# An antibody Fv at the surface of a DUF2190 protein

The starting design was an antibody Fv that sat against a loop-rich face of its target, a DUF2190 family protein from unclassified Ignavibacteriota. Both its heavy chain (HC) and its light chain (LC) made contact. All structures and outcomes here were predicted by a model rather than measured, and real binding may differ.

Target sequence: MPINNQTYNPLMTLTVVAGEALPANRFVDYSGNLCSAAKAALGATEIAWNNGDTASIITLGIAIVETADDFYKGDVVCTGANGKAANQSGSDPVVGRALDDASSGNYLRVLLTH

Starting design: VH: QVQLQESGPGLVAPSQSLSITCTVSGFSLTRSNINWVRQPPGKGLEWLGMIGMDGGTVYNSALKSRLSISKDNSKSQVFLKMNSLHTDDTARYYCARIDKGLMLYWGQGTTLTVSS VL: DIVLTQSPASLSASVGETVTITCRASGNINKELAWYQQKQGKSPQLLVYYAYLLEDGVPSRFSGSGSGTQYSLKINSLQPEDFGSYYCQHDHNNLWTFGGGTKLEIK

A model of the two together, with the target as the first chain:
Amino acid sequence: MPINNQTYNPLMTLTVVAGEALPANRFVDYSGNLCSAAKAALGATEIAWNNGDTASIITLGIAIVETADDFYKGDVVCTGANGKAANQSGSDPVVGRALDDASSGNYLRVLLTH
Amino acid sequence: QVQLQESGPGLVAPSQSLSITCTVSGFSLTRSNINWVRQPPGKGLEWLGMIGMDGGTVYNSALKSRLSISKDNSKSQVFLKMNSLHTDDTARYYCARIDKGLMLYWGQGTTLTVSS
Amino acid sequence: DIVLTQSPASLSASVGETVTITCRASGNINKELAWYQQKQGKSPQLLVYYAYLLEDGVPSRFSGSGSGTQYSLKINSLQPEDFGSYYCQHDHNNLWTFGGGTKLEIK
Repeated sequence: MPINNQTYNPLMTLTVVAGEALPANRFVDYSGNLCSAAKAALGATEIAWNNGDTASIITLGIAIVETADDFYKGDVVCTGANGKAANQSGSDPVVGRALDDASSGNYLRVLLTH
Repeated sequence: QVQLQESGPGLVAPSQSLSITCTVSGFSLTRSNINWVRQPPGKGLEWLGMIGMDGGTVYNSALKSRLSISKDNSKSQVFLKMNSLHTDDTARYYCARIDKGLMLYWGQGTTLTVSS
Repeated sequence: DIVLTQSPASLSASVGETVTITCRASGNINKELAWYQQKQGKSPQLLVYYAYLLEDGVPSRFSGSGSGTQYSLKINSLQPEDFGSYYCQHDHNNLWTFGGGTKLEIK
């Protein structure tokens, strides 16, 4: 189960009824919608979901999330437009920490913090 | 307070080169991506290119051969250079900060006229 | 590359009317569409992102909708400050594109 000697097992997934179509690798809010920029997230999708699906959301552990900003390893991760990962502005709610360097328009491993 | 301000030559002859400077304040260019957008008189917005926090660039494919975007992080300045100007390059030129994948902060723009 | 086609190119309306502007994408953009307002002589300002989410401070009389390739911006009960130009915008992999714009004029 380890990847690179890390305990990587999606430690918790929760289900939510998708309030809209949800793309893979995006932050989702507590209502089952794609997360708004600078808001608290329930977690992230691993795969895409249709409106009305009982979606499985990764809430603990490491999720892969598409980036809206550039990241260096260890950077604070917040939500951005379209449920993507963004840098923190001001007191934006933190959703995790970056495990990789990643350019915008790419993918990032996020260590979720709840 | 986040601010961007464009400055440029105003009037340039055809076939010459353009250099426009975007001076920023209230944030660091080491942590922000910047877009350049232009708008010909009476026409729509046209994306020109982007420069990332790390200095990487992406350009509008139609203009790529004539465009160069660079920056100086220590001076808080982003530079747009365009070669081989045409009268069709007459436009208002904007820089905008990308924040969370959104163009939330725009400069007021600077007008370039390309005329003999 | 995604091409955005806005309609109408111009629109005349009176204060208090409700108007709808459309934006069609050349391929599925999965609601990754923003709307900008540009008042005469001013810089563009973001109104809507992800097809329907209002930017902070934007009046609730603005609403966005759509999915796939078809998107709309609706402005209920037009106010004098709403006249100007409106642009849809999409970005993917750091490539940005705008629609051709819709000029909203007072009748």

Numbering runs sequentially along each chain, without an antibody numbering scheme. Binder residues carry HC or LC, and all others belong to the target.

In CDR-H3, HC Lys100 lay against Ala38, Gly80 and Ala86 and formed a salt bridge with Asp92, while HC Leu102 rested on Ala81. Further salt bridges joined HC Arg31 to Asp75, LC Lys31 to Glu20, and LC Glu32 to Arg26 and Lys84. Tyrosines in and beside CDR-L2 added packing and hydrogen bonds.

## Around target Asp70 and Ala81

The first mutant combined HC D54S with LC L95R. HC Asp54, in CDR-H2, sat near the similarly charged Asp70, while LC Leu95, in CDR-L3, had no consistent contact. The pair made a poorer predicted binder than the start. The serine only grazed Asp70, the arginine found no stable partner, and LC Tyr49 and LC Tyr52 lost their contacts with Ala37 and Glu20, respectively. This mutant alone could not show which mutation was responsible.

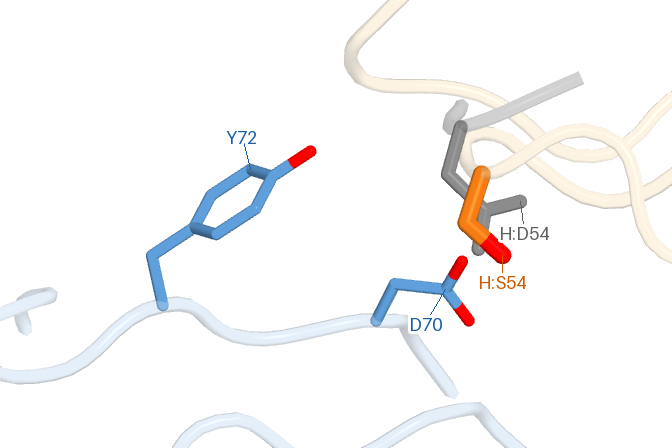
HC D54S near target Asp70 and Tyr72, with the old side chain gray, the new one orange and target residues blue. In every panel, a dashed line is a polar contact in that particular model; the text follows the consensus of the predictions, so the two can differ.

HC L102I changed the CDR-H3 leucine resting on Ala81 to its isomer. Predicted binding was far poorer, and the model could not place the Fv with confidence. Isoleucine branches closer to the backbone, which may have spoiled the fit or the loop's shape.

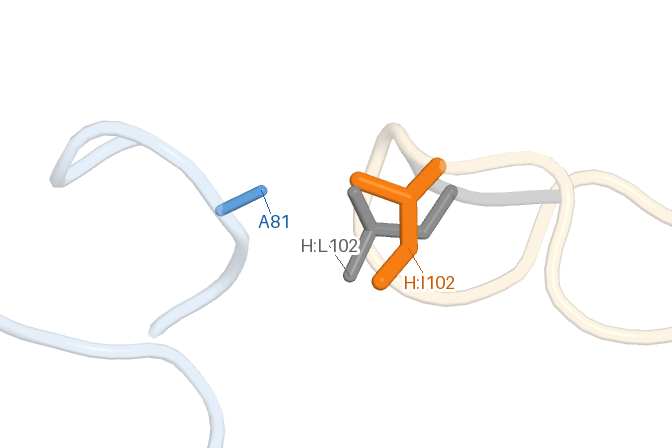
HC L102I beside target Ala81.

LC E32T and LC Y50K came together. The CDR-L1 glutamate had bridged Arg26 and Lys84, the CDR-L2 tyrosine had lain against Glu20 and Leu34, and both had touched Asn82. This was a far poorer predicted binder, with no reliable placement. Losing salt bridges, losing aromatic packing or bringing positive charge toward a basic patch could each have contributed.

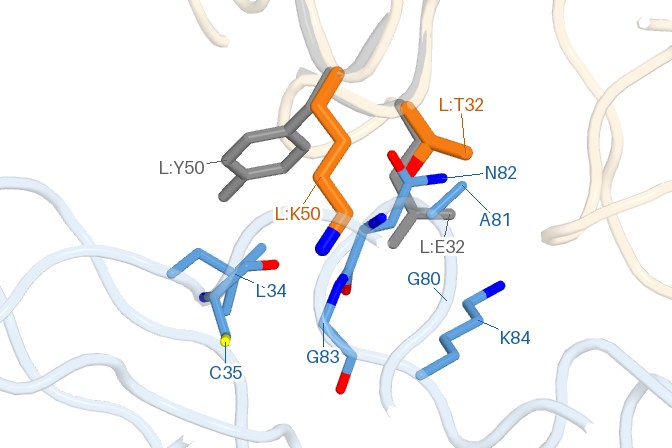
LC Y50K and LC E32T overlaid on the incumbent's pose, near target Leu34, Asn82 and Lys84.

HC D54S was then made alone, again removing the carboxylate near Asp70. It gave a better predicted binder and became the incumbent. The serine lightly brushed Tyr72 and HC Met53 gained packing on Phe71, although the hydrogen bonds from LC Tyr49 and LC Tyr52 were again lost. Relief of charge repulsion was the likely benefit, and the comparison pointed to LC L95R as the liability in the first mutant.

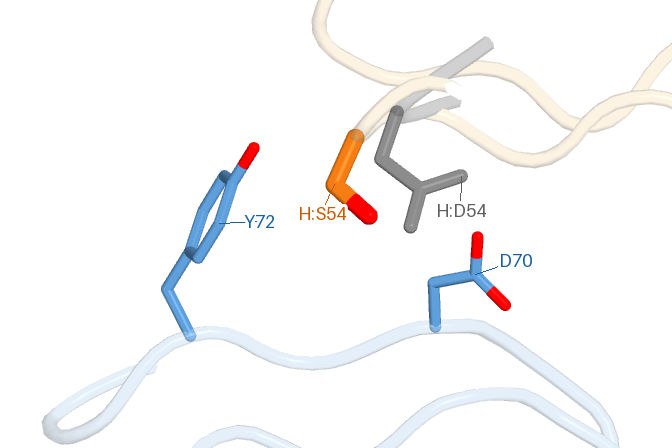
HC D54S with target Asp70 and Tyr72.

## The target loops at Asp69 and Ser104

The next mutant paired HC G101L in CDR-H3 with LC N93D in CDR-L3. The glycine had made glancing contact with Ala68 and Asp69, and the asparagine with Gly105. A much poorer predicted binder resulted, and its position on the target was uncertain. Leucine may have crowded a tight turn, or the added charge may have been unwelcome, but the effects could not be separated.

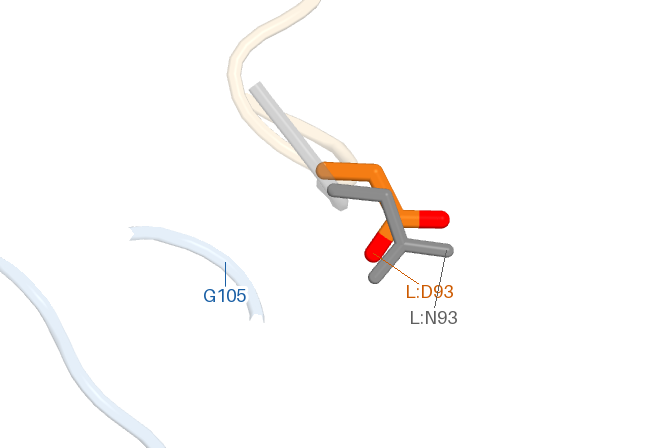
LC N93D overlaid on the incumbent's pose, near target Gly105.

HC M50Y and HC M53L replaced two CDR-H2 methionines. HC Met50 had just reached Ser104, whereas HC Met53 had stretched across Asp70, Phe71 and Tyr72. The mutant was a far poorer predicted binder. The tyrosine still only skimmed Ser104. The leucine kept the packing and backbone hydrogen bond with Asp70 but lost both aromatic neighbors, suggesting that methionine's flexible reach mattered, though the tyrosine's bulk could also have hurt.

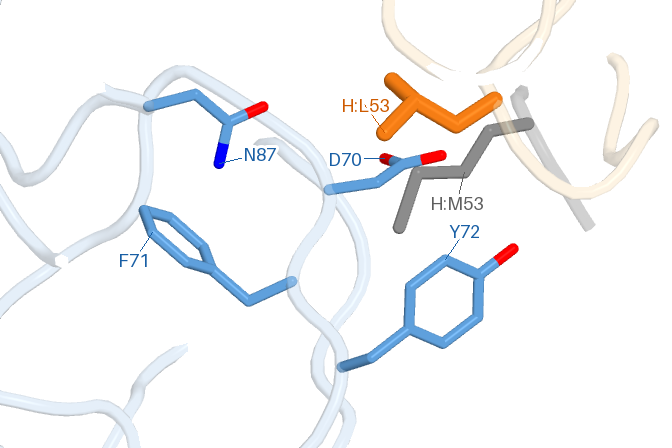
HC M53L with target Asp70, Phe71, Tyr72 and Asn87.

HC N33R in CDR-H1 was joined by LC D91V in CDR-L3. In the incumbent, the asparagine hydrogen-bonded to Ser104 and the aspartate had no lasting target contact. This proved a better predicted binder, and both mutations were carried forward. HC Arg33 kept the Ser104 bond, formed a salt bridge with Asp69, bonded to the Ala68 backbone and lay against Asp70 and Ser104. Among other shifts, LC Tyr49 and LC Tyr52 recovered their hydrogen bonds, while LC Tyr50 let go of Glu20. A long, positive side chain plausibly suited this acidic loop, but the valine, although it gained no contact, may have helped indirectly.

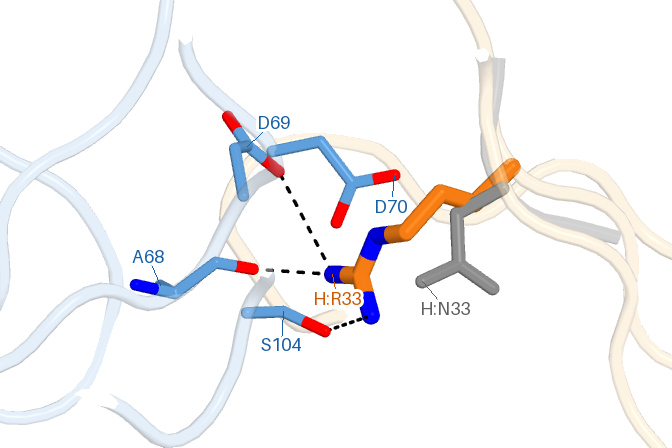
HC N33R with target Ala68, Asp69, Asp70 and Ser104.

HC S54G removed the small side chain that brushed Tyr72. Predicted binding was essentially unchanged, so the serine stayed. Glycine made the same faint contact, which suggested that the absence of negative charge mattered more here than the hydroxyl.

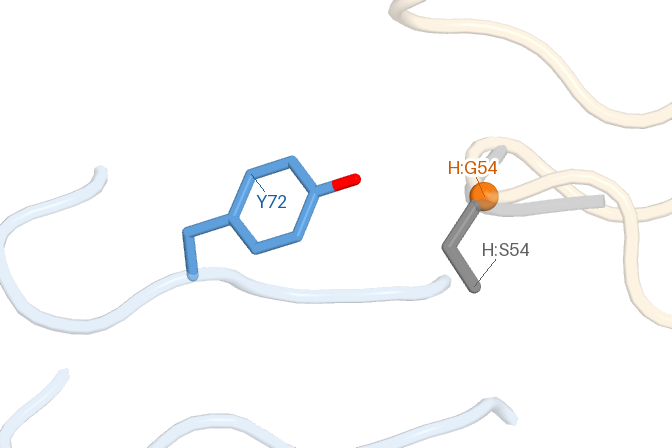
HC S54G beside target Tyr72.

## CDR-H3 and the light-chain contacts

LC Y49L altered a framework tyrosine that lay against Ala37 and Ala81 and hydrogen-bonded to the Ala37 backbone. The leucine made a far poorer predicted binder, for which no dependable complex emerged. It offered neither a hydroxyl nor a flat ring, and either could have been important against these small residues.

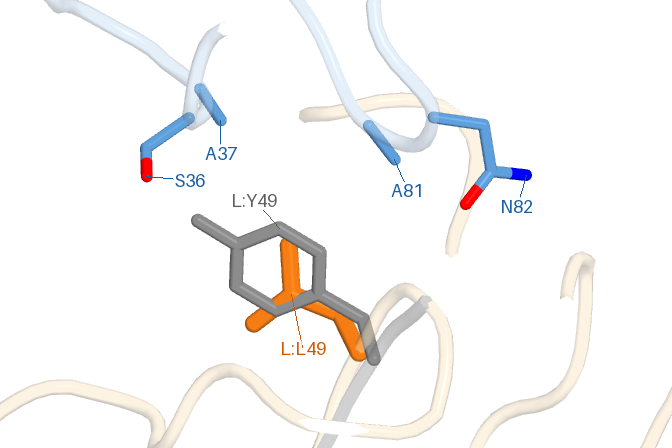
LC Y49L overlaid on the incumbent's pose, near target Ser36, Ala37, Ala81 and Asn82.

Another mutant carried HC D99E and LC N94G. The CDR-H3 aspartate had hydrogen-bonded to Ser89 while sitting near the negative Asp69, and the CDR-L3 asparagine had bonded to both the backbone and side chain of Ser104. Together the mutations gave a poorer predicted binder. Glutamate kept the Ser89 bond without the close approach to Asp69, but glycine lost hold of Ser104. That loss seemed the likelier cause, though it was not isolated.

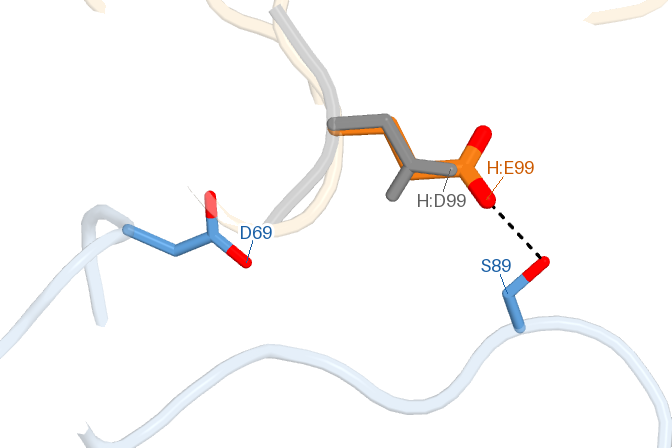
HC D99E with target Asp69 and Ser89.

LC Y50A trimmed away the ring covering Leu34 and Asn82. Compared with the incumbent, this was a poorer predicted binder. Alanine scarcely reached Asn82, and a hydrogen bond gained between HC Lys100 and the Asn87 backbone apparently could not replace the missing packing.

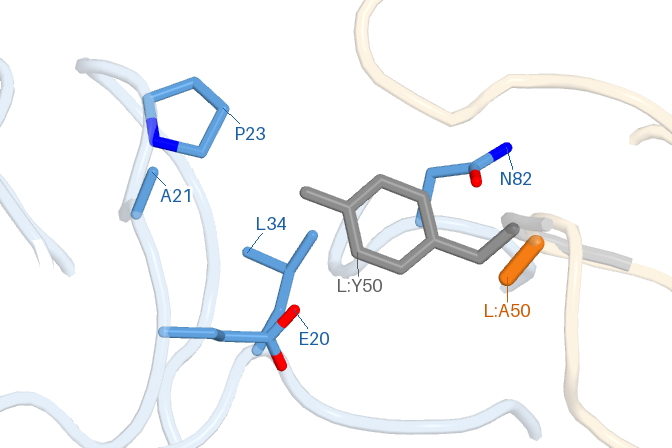
LC Y50A with target Glu20, Leu34, Asn82 and their neighbors.

HC L102G removed the side chain resting on Ala81. Predicted binding became much poorer, and the model settled on no clear arrangement. Taken with the isoleucine result, this suggested that the site needed leucine's shape as well as its hydrophobic bulk.

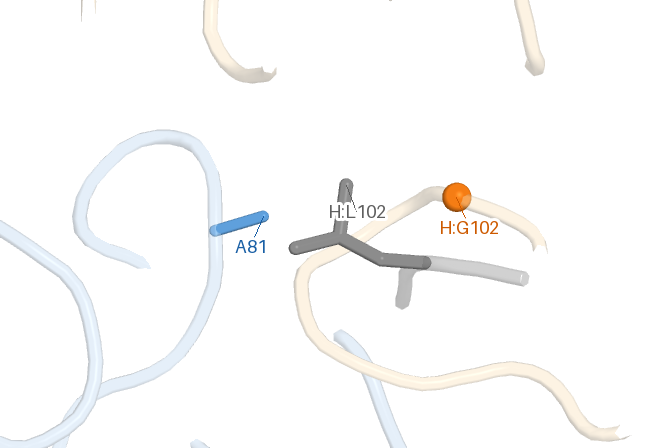
HC L102G overlaid on the incumbent's pose, beside target Ala81.

LC K31E and LC N94D changed the CDR-L1 lysine paired with Glu20 and the asparagine bonded to Ser104. The result was a far poorer predicted binder that could not be placed reliably. The glutamate probably repelled Glu20, and aspartate lacks asparagine's side-chain hydrogen bond donor, so either mutation could have been costly.

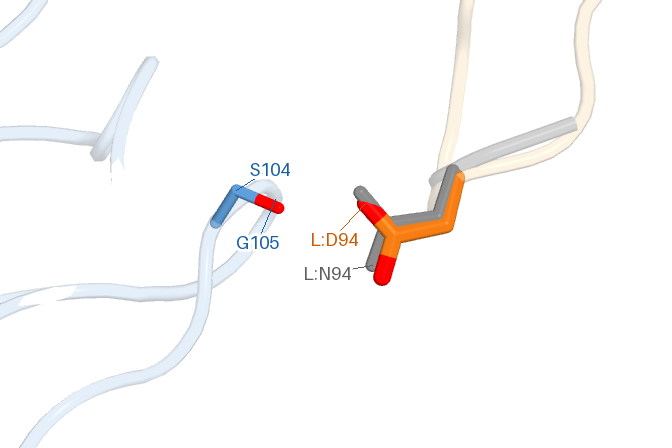
LC N94D overlaid on the incumbent's pose, near target Ser104 and Gly105.

LC E32T, now on its own, replaced the glutamate that engaged Arg26, Lys84 and Asn82. It too was a far poorer predicted binder with an uncertain pose. A short, neutral threonine could not form the salt bridges, which may have been enough to explain the earlier result with LC Y50K.

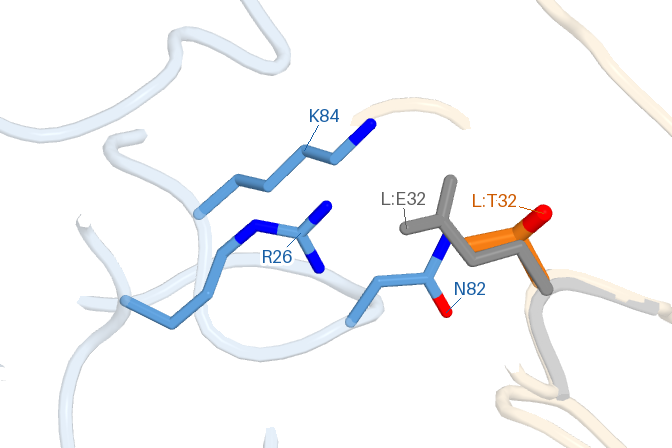
LC E32T overlaid on the incumbent's pose, near target Arg26, Asn82 and Lys84.

## The target's charged patches and Ser104

HC G52R put a long side chain where a CDR-H2 glycine had only grazed Asp70. The mutant was a better predicted binder and took over as the incumbent. HC Arg52 formed a salt bridge with Asp70 and a hydrogen bond with Ser104. The HC Gly101 backbone bonded to Asp69, and HC Asp99 no longer sat close to that charge. These gains apparently outweighed the loss of HC Arg33 packing on Ser104 and of the HC Met53 backbone bond to Asp70.

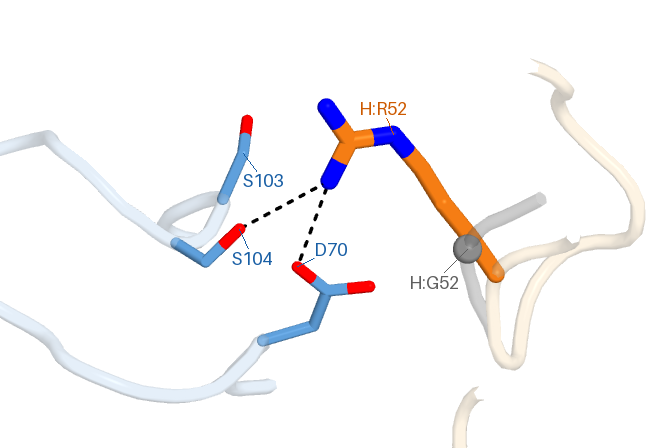
HC G52R with target Asp70, Ser103 and Ser104.

LC E32D kept the charge facing Arg26 and Lys84 but shortened the side chain by one carbon. This yielded a poorer predicted binder. Both salt bridges and the Asn82 packing survived, and LC Tyr50 gained a backbone bond to Asn82. However, the aspartate sat near the negative Glu66, and HC Gly101 lost its bond to Asp69. Glutamate's length probably let it reach the basic pair while avoiding repulsion.

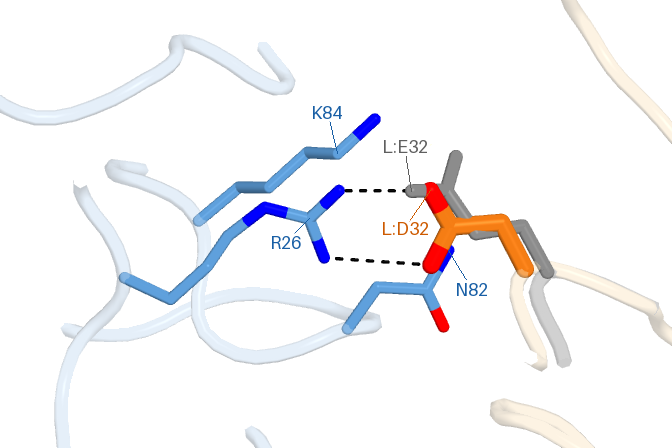
LC E32D with target Arg26, Asn82 and Lys84.

In CDR-L3, LC H92Y and LC N94L replaced a histidine with no persistent target contact and the asparagine that held Ser104. Predicted binding was poorer. The tyrosine found no regular partner, and the leucine merely skimmed Ser104 and Gly105. Lost hydrogen bonds were a plausible cause, although LC Asn94 was never mutated alone.

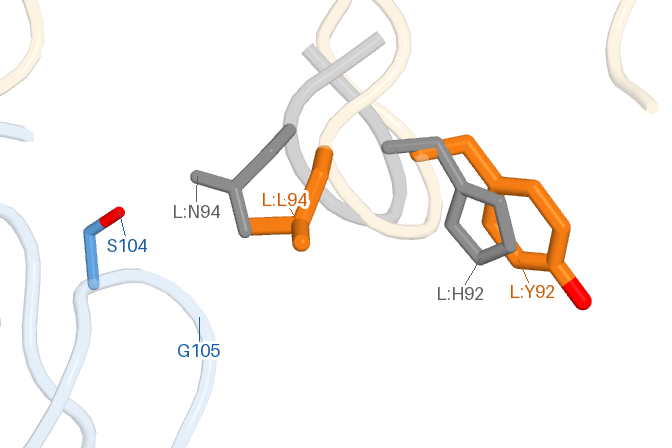
LC N94L and LC H92Y with target Ser104 and Gly105.

## The whole interface

The best design was the HC G52R mutant, which also carried HC D54S, HC N33R and LC D91V. It was a far better predicted binder than the start, with a confidently modelled interface.

Final design: VH: QVQLQESGPGLVAPSQSLSITCTVSGFSLTRSRINWVRQPPGKGLEWLGMIRMSGGTVYNSALKSRLSISKDNSKSQVFLKMNSLHTDDTARYYCARIDKGLMLYWGQGTTLTVSS VL: DIVLTQSPASLSASVGETVTITCRASGNINKELAWYQQKQGKSPQLLVYYAYLLEDGVPSRFSGSGSGTQYSLKINSLQPEDFGSYYCQHVHNNLWTFGGGTKLEIK

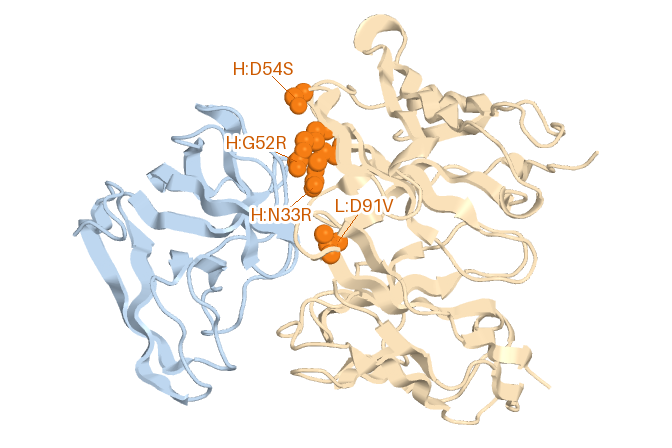
The final complex, with the target pale blue, the binder pale orange and side chains that differ from the start as orange spheres.

Against this target, the predictions favored matching charge patch by patch. The acidic Asp69 and Asp70 suited arginine at HC 52 and probably at HC 33, with a small, neutral residue at HC 54. The basic Arg26 and Lys84 suited glutamate at LC 32, where aspartate was poorer and threonine far poorer. The salt bridges from HC Arg31, HC Lys100 and LC Lys31 remained in the final model but were not tested individually.

For packing, the predictions favored leucine at HC 102 and tyrosines at LC 49 and LC 50, covering the surface around Ala81 and Asn82. Paired mutations gave more tentative support for a flexible methionine at HC 53, glycine at HC 101 and a hydrogen-bonding asparagine at LC 94. The predictions argued against placing an acid beside Asp70, removing the aromatic rings at LC 49 or LC 50, and assuming that a conservative swap at HC 102 or LC 32 would be harmless.